Mutating a minibinder against a STAS domain protein

The target was a STAS domain-containing protein from Christiangramia.

Target sequence: MSLNIYENEGVFELHGKVSSYNAEQVKKYFEIMLKMKSRVIINLTLLDNMDVSGVYAFYELLLHATAEGKYLTFKGANNPSLQVAFLNSGCNLFEFNYFQLSA

Starting binder sequence: NEEEEEEERRRRRRSFTIPDNLNLPIIIIAVLEQYYYQNANDDDDDVVKEIKKKAIEVAMDEIKDSPPEAKATIKKAIEELLSAR

The predicted pose of the binder on its target:
């Protein structure tokens, strides 16, 4: 199953699966996008599946955005397909949304 | 319903499918298309010029260490994308 990125008014909706096969490409896509935009919103509401590789790729992307003075925000906290990946990785991406908003 | 399927295909023309193998030229071109399309709707020619300038700067920086053939491919694609307006 491939991964598709749909843009909708500045929000990037991810559909399909994020796995070890495409996680680096997804990270690179958004790294380059962040060079041109100061704020990127990644919407995971409709993502079918994500594994540990995907969580780490997004976490590294978040660290990159922070180091560059950019804002990266995730949507889709209610998506149940992400819970196993967050447990297995020890990292919940949506906790970092709260941190950025409070700073 | 074939009309609904046709509408879905037209909407998907603004989507990008991430390849299974890393292909830096494809990724760069996809990012530039998304960025340019999102921002080049402005009627102000000076704003459009700045959008093009920024896109070129980012693309050239990303490929600065790439082999010459990859640089040429990406440069040609950028010129085609930006000349569309």
């Amino acid at each position: 199953m491939s991964l598709n990125i749909y843009e909708n008014e500045g929000v990037f909706e991810l559909h399909g699966k994020v796995s070890s096969y495409n996680a680096e490409q997804v990270k690179k896509y958004f790294e380059i996008m962040l060079k041109m935009k100061s704020r990127v919103i990644i919407n995971l509401t409709l993502l079918d599946n994500m594994d540990v590789s995907g969580v780490y790729a997004f976490y590294e992307l978040l660290l990159h955005a922070t180091a560059e003075g950019k804002y990266l925000t995730f949507k889709g906290a209610n998506n149940p397909s992400l819970q196993v990946a967050f447990l297995n990785s020890g990292c919940n991406l949506f906790e970092f949304n709260y941190f950025q908003l409070s700073a | 319903n074939e009309e609904e399927e046709e509408e879905e295909r037209r909407r998907r023309r603004r989507s990008f499918t991430i390849p299974d193998n890393l292909n830096l030229p494809i990724i760069i071109i996809a990012v530039l298309e998304q960025y340019y399309y999102q921002n080049a709707n402005d009627d102000d020619d000076d704003v459009v010029k700045e959008i093009k300038k920024k896109a070129i700067e980012v693309a050239m920086d990303e490929i600065k260490d790439s082999p010459p053939e990859a640089k040429a491919t990406i440069k040609k694609a950028i010129e085609e994308l930006l000349s569309a307006r």

All structures and effects here were computed rather than measured, each effect by comparing predicted complexes.

The first candidate made the binder mutations p.Arg12Tyr, p.Asp20Ser, p.Val31Met and p.Glu62Asp. The starting design had no reliable placement on the target, so the old residues had no assignable partners. Predicted affinity fell, and the start remained the incumbent, the design to beat. The candidate could not be placed either, leaving the loss unexplained.

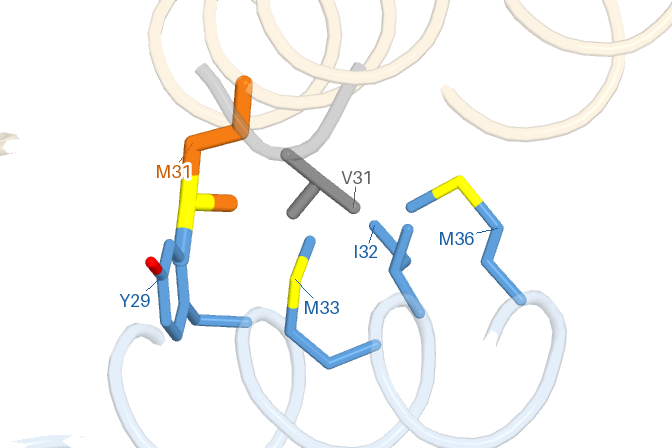
Binder p.Val31Met is shown with the old side chain gray, the new one orange, and target Tyr29, Ile32, Met33 and Met36 blue. Each close-up shows one of several predicted models, with close polar atoms joined by dashes; the text counts only contacts that most of the models share.

The second candidate carried p.Thr17Ser and p.Pro19Arg in the loop after the binder's first helix. It was predicted to bind worse. Replacing proline can loosen a loop, but no dependable contacts supported that explanation.

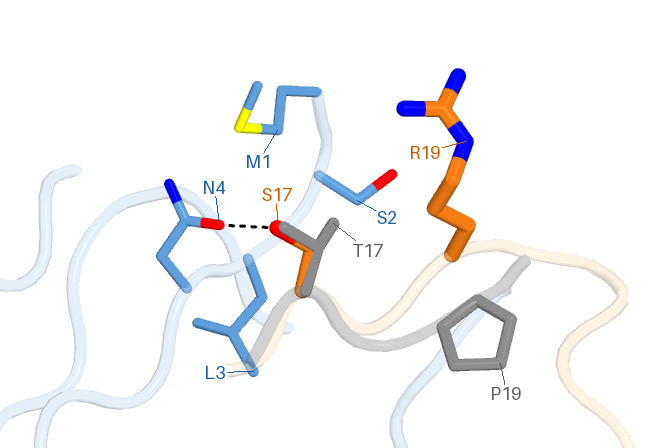
Binder p.Thr17Ser and p.Pro19Arg appear with target Met1, Ser2, Leu3 and Asn4.

The third candidate combined p.Phe16Pro and p.Asp20Glu in the loop with p.Gln34Met and p.Gln38Ala in helix 2. The calculation disfavored it, and its position was too uncertain to show why.

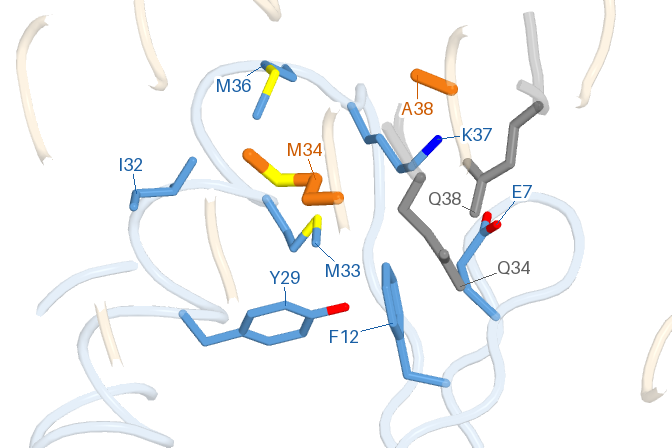
Binder p.Gln34Met and p.Gln38Ala appear with target Glu7, Tyr29, Met33 and Lys37.

The fourth candidate altered helix 2 with p.Leu24Met and p.Tyr35Arg, the latter trading an aromatic ring for a positive charge. Predicted affinity was lower than the start's, again without a defined interface.

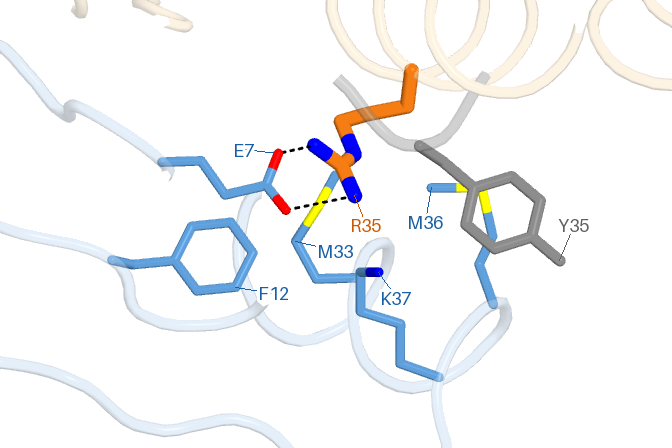
Binder p.Tyr35Arg appears with target Glu7, Met33, Met36 and Lys37.

The fifth candidate joined p.Thr17Ser and p.Asp20Ser in the loop to p.Ile27Ser and p.Gln38Met in helix 2. It was predicted to bind more weakly and had no settled orientation, so the start remained the incumbent.

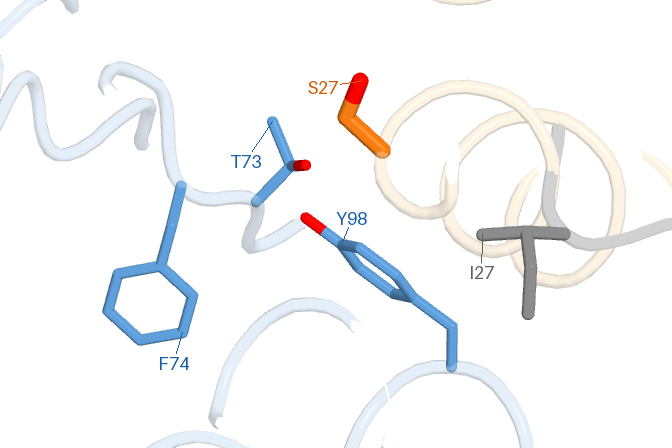
Binder p.Ile27Ser appears with target Thr73, Phe74 and Tyr98, the old binder overlaid on the new pose.

The sixth candidate made p.Ile27Phe and p.Tyr35Gln in helix 2, where the old residues' partners were unknown. Predicted affinity rose, and it became the incumbent, now with a defined interface. Binder Phe27 lay against target Gln25, Lys28 and Tyr29. Binder Gln35 hydrogen-bonded to target Glu7 and Lys37 and rested on target Met33 and Met36. The broad ring plausibly covered the target helix well, while an amide, being both donor and acceptor, can serve oppositely charged neighbors. Neither mutation was tested alone.

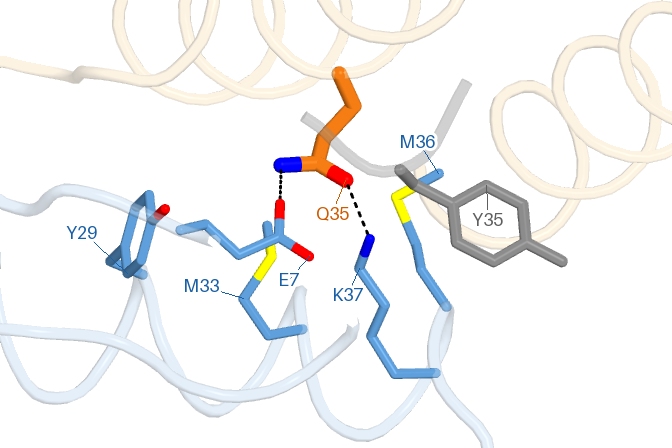
Binder p.Tyr35Gln appears with target Glu7, Met33, Met36 and Lys37.

The seventh candidate introduced p.Asp20Glu, p.Phe27Tyr and p.Gln38Glu. In the incumbent, the Asp20 backbone hydrogen-bonded to target Gln25, Phe27 covered the target helix, and Gln38 hydrogen-bonded to target Glu7. Predicted affinity fell sharply, and the candidate was dropped. Its placement became uncertain. The added ring hydroxyl may have fitted poorly, or binder Glu38 may have repelled target Glu7.

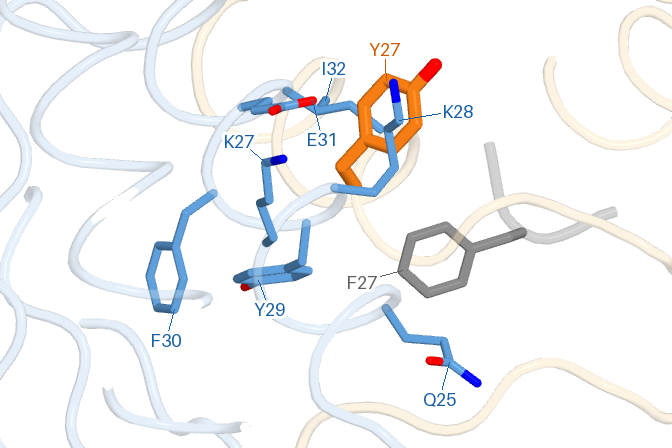
Binder p.Phe27Tyr, overlaid on the earlier pose, appears with target Gln25, Lys28 and Tyr29.

The eighth candidate carried p.Arg10Glu, p.Asp20Thr and p.Ala55Ile. Binder Arg10 had no lasting partner, Asp20 made its backbone bond to target Gln25, and Ala55 in helix 3 grazed target Met36. It was predicted to bind more tightly and became the incumbent. Binder Thr20 kept the bond, which needs no particular side chain, while Glu10 and Ile55 made no stable contact. Binder Tyr36 replaced Lys54 against target Met36, but the contacts did not clearly explain the gain.

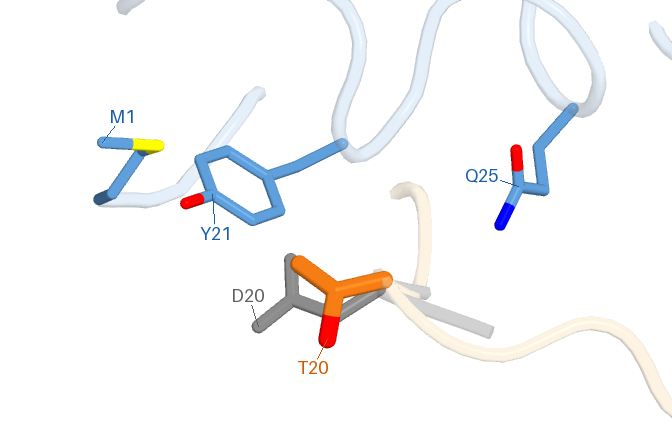
Binder p.Asp20Thr appears with target Met1, Tyr21 and Gln25.

The ninth candidate paired p.Ile18Tyr with p.Glu62Gln. Binder Ile18 bonded backbone to backbone with target Leu3 and nestled among target Leu3, Ile5, Gln25, Val26 and Tyr29. Binder Glu62, in helix 3, formed salt bridges with target Lys28 and Lys35 and touched target Ile32. The calculation strongly disfavored the pair, and no reliable placement survived. Tyrosine was perhaps too bulky for that largely nonpolar hollow, and neutral glutamine cannot form salt bridges.

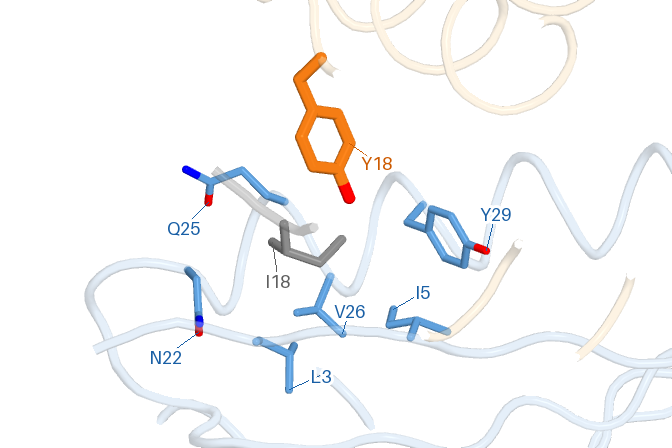
Binder p.Ile18Tyr, overlaid on the earlier pose, appears with target Leu3, Ile5, Val26 and Tyr29.

The tenth candidate made p.Arg14Leu, p.Tyr36Met and p.Glu62Tyr. Binder Arg14 paired its backbone with that of target Glu7, Tyr36 leaned on target Met36, and Glu62 bridged the target lysines. Predicted affinity was far lower than the incumbent's. Binder Leu14 only brushed the target strand, position 36 lost steady contact, and Tyr62 merely grazed target Lys28. The loop also let go of target Gln25. These losses, including the salt bridges, apparently outweighed new packing by binder Lys54 and Val58.

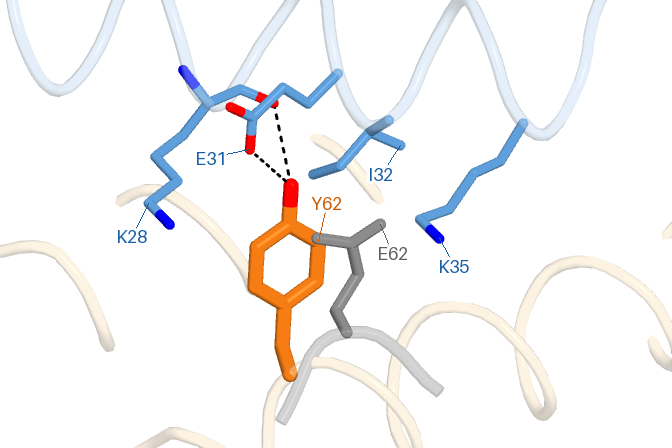
Binder p.Glu62Tyr appears with target Lys28, Glu31, Ile32 and Lys35.

The eleventh candidate combined p.Phe27His and p.Glu62Ala, changing the ring on the target helix and the acid between target Lys28 and Lys35. It was predicted to bind much worse and could not be positioned reliably. Histidine is smaller and more polar than phenylalanine, and alanine is uncharged, so both packing and attraction may have suffered.

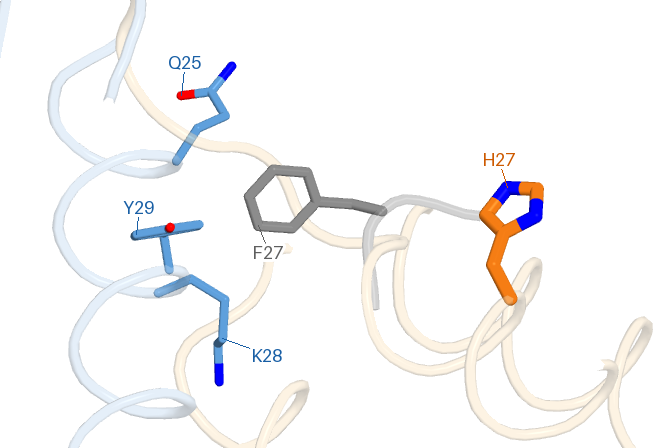
Binder p.Phe27His, overlaid on the earlier pose, appears with target Gln25, Lys28 and Tyr29.

The twelfth candidate introduced p.Ser15Val, p.Phe16Ile and p.Leu32Lys. Binder Ser15 touched target Tyr6, Phe16 shared a backbone hydrogen bond with target Ile5 and met target Tyr29, and Leu32 lay on target Ile32 and Met36. Predicted affinity fell steeply, leaving the eighth candidate as incumbent. No trustworthy interface remained. A charge against nonpolar side chains and the loss of an aromatic contact were both plausible causes.

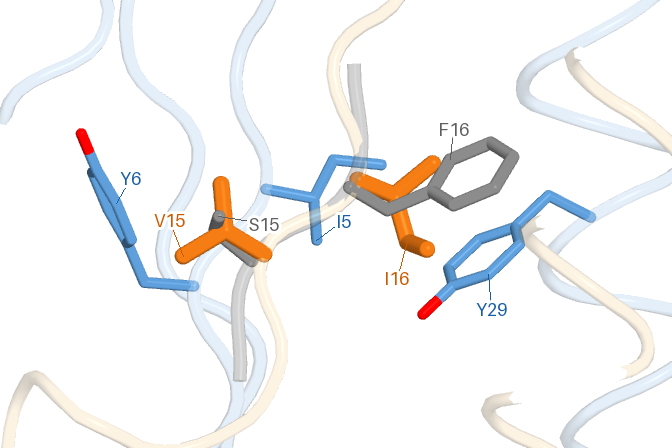
Binder p.Phe16Ile and p.Ser15Val appear with target Ile5, Tyr6 and Tyr29.

The thirteenth candidate carried p.Arg14Ile and p.Ala70Asp. Binder Arg14 held its backbone bond to target Glu7, while Ala70 in helix 4 had no regular partner. Predicted affinity was higher, and both mutations were kept. Binder Ile14 only grazed target Ile5, and Asp70 made no lasting contact. Elsewhere, binder Gln35 recovered its bond to target Glu7, and binder Lys54 bonded to the target Lys35 backbone and took over from binder Leu32 and Tyr36 in packing against target Met36. The benefit may therefore have been indirect.

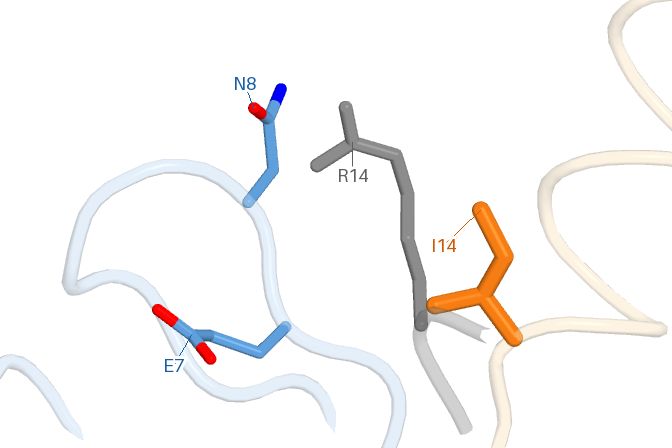
Binder p.Arg14Ile appears with target Glu7 and Asn8.

The fourteenth candidate made p.Ile14Val and p.Leu32Trp. Binder Ile14 lightly touched target Ile5, as Leu32 did target Ile32 and Met36. It was predicted to bind far more weakly and was discarded. Its placement was unresolved, but the slight contact of leucine need not have meant there was room for tryptophan.

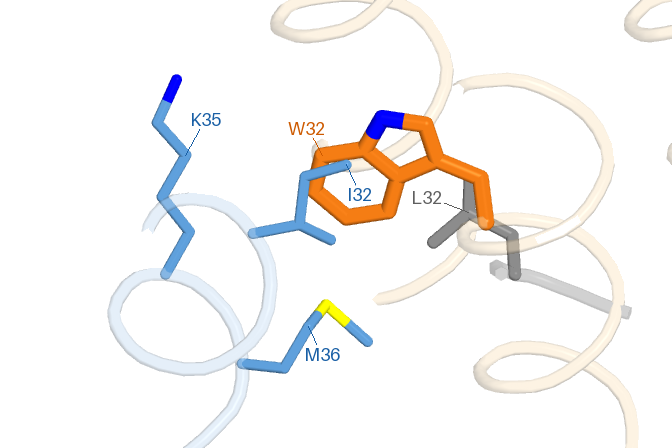
Binder p.Leu32Trp appears with target Ile32, Lys35 and Met36.

The fifteenth candidate paired p.Gln35Glu with p.Asn39Arg. Binder Gln35 hydrogen-bonded to target Glu7 and Lys37, and Asn39 just reached that lysine. The calculation disfavored it, and the incumbent stood. Binder Glu35 gained a salt bridge to target Lys37 but sat near the negative target Glu7. Binder Arg39 bonded to the target Met36 backbone but approached the positive target Lys37. Repulsion probably offset the new attractions, and binder Pro19 and Leu22 also lost contacts with target Gln25.

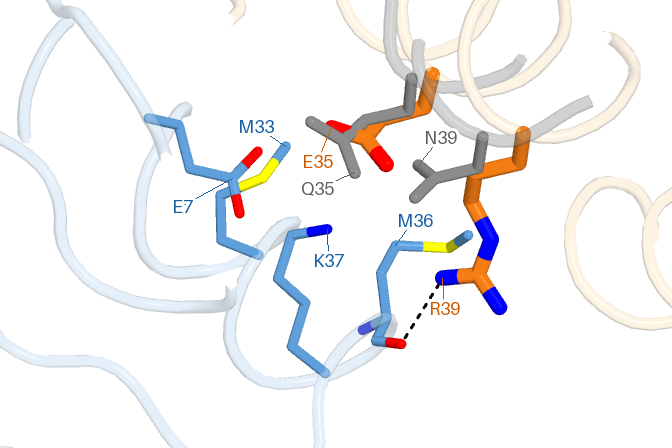
Binder p.Gln35Glu and p.Asn39Arg appear with target Glu7, Met33, Met36 and Lys37.

The sixteenth candidate introduced p.Val31Ile and p.Glu80Ala. Binder Val31 rested on target Tyr29 and Ile32, while Glu80 in helix 4 had no stable contact. Predicted affinity was essentially unchanged, so neither was kept. Binder Ile31 met the same partners, suggesting that its extra carbon was tolerated but added little.

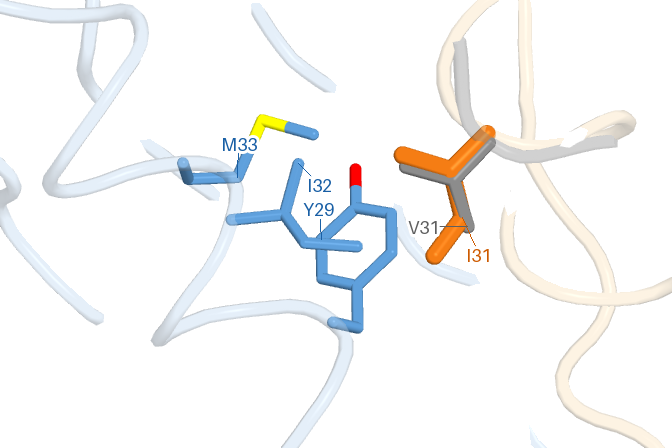
Binder p.Val31Ile appears with target Tyr29, Ile32 and Met33.

The seventeenth candidate combined p.Ser15Pro, p.Val31Ile, p.Lys54Leu and p.Ile74Val. Binder Ser15 touched target Tyr6, Val31 met target Tyr29 and Ile32, Lys54 engaged target Lys35 and Met36, and Ile74 had no steady partner. It was predicted to bind better and became the incumbent. Binder Pro15 and Ile31 kept those partners, and Val74 still had none. Binder Leu54 gave up the bond to target Lys35 but lay on target Met36, joined by binder Leu32. Proline may have stiffened the loop and leucine may have suited the nonpolar methionine, though no mutation was isolated.

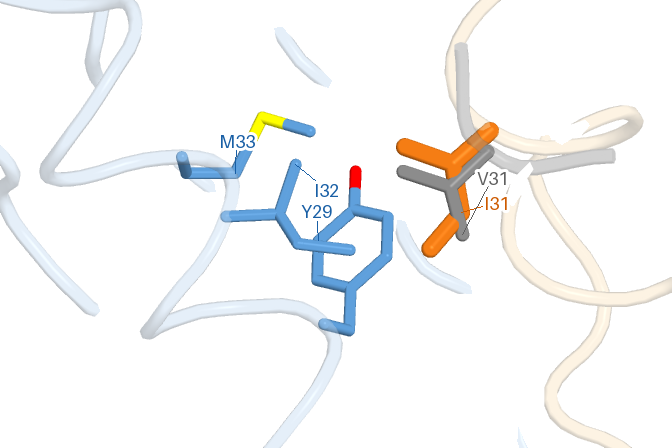
Binder p.Val31Ile is drawn beside target Tyr29, Ile32 and Met33.

The seventeenth candidate was the best overall, with a confidently modelled interface and far higher predicted affinity than the start. It added its own mutations to the inherited p.Arg10Glu, p.Arg14Ile, p.Asp20Thr, p.Ile27Phe, p.Tyr35Gln, p.Ala55Ile and p.Ala70Asp.

Final binder sequence: NEEEEEEERERRRIPFTIPTNLNLPIFIIAILEQQYYQNANDDDDDVVKEIKKLIIEVAMDEIKDSPPEDKATVKKAIEELLSAR

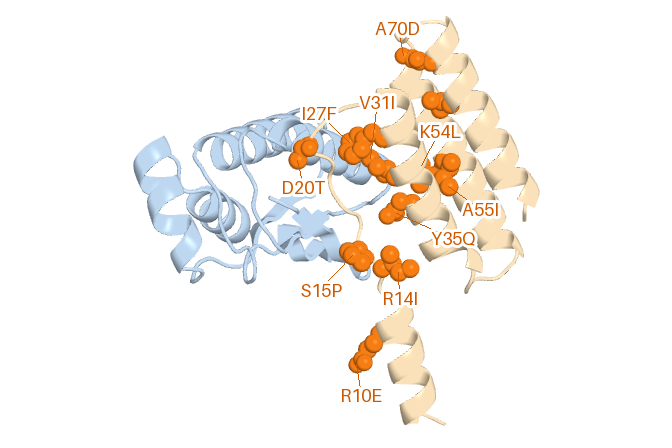
The final complex shows the target in pale blue and the binder in pale orange, with side chains that differ from the start as orange spheres.

For this target, the predictions favored a binder loop that paired its backbone with target Leu3 and Ile5, placing aromatic Phe16 on target Tyr29 and aliphatic Ile18 in the adjoining hollow. Along the target helix they favored nonpolar binder residues: Phe27, valine or isoleucine at 31, and leucines at 32 and 54 against target Met36. The favored polar partners were a neutral amide at binder position 35, between target Glu7 and Lys37, and acids at 61 and 62, both meeting target Lys35 and the latter also target Lys28.

The predictions disfavored candidates that removed the binder's acid at 62, put more polar side chains at 27, replaced the ring at 16, enlarged 18 or 32, or placed a charge at 32 or 35. Because every candidate carried multiple mutations, each of these preferences remained an inference.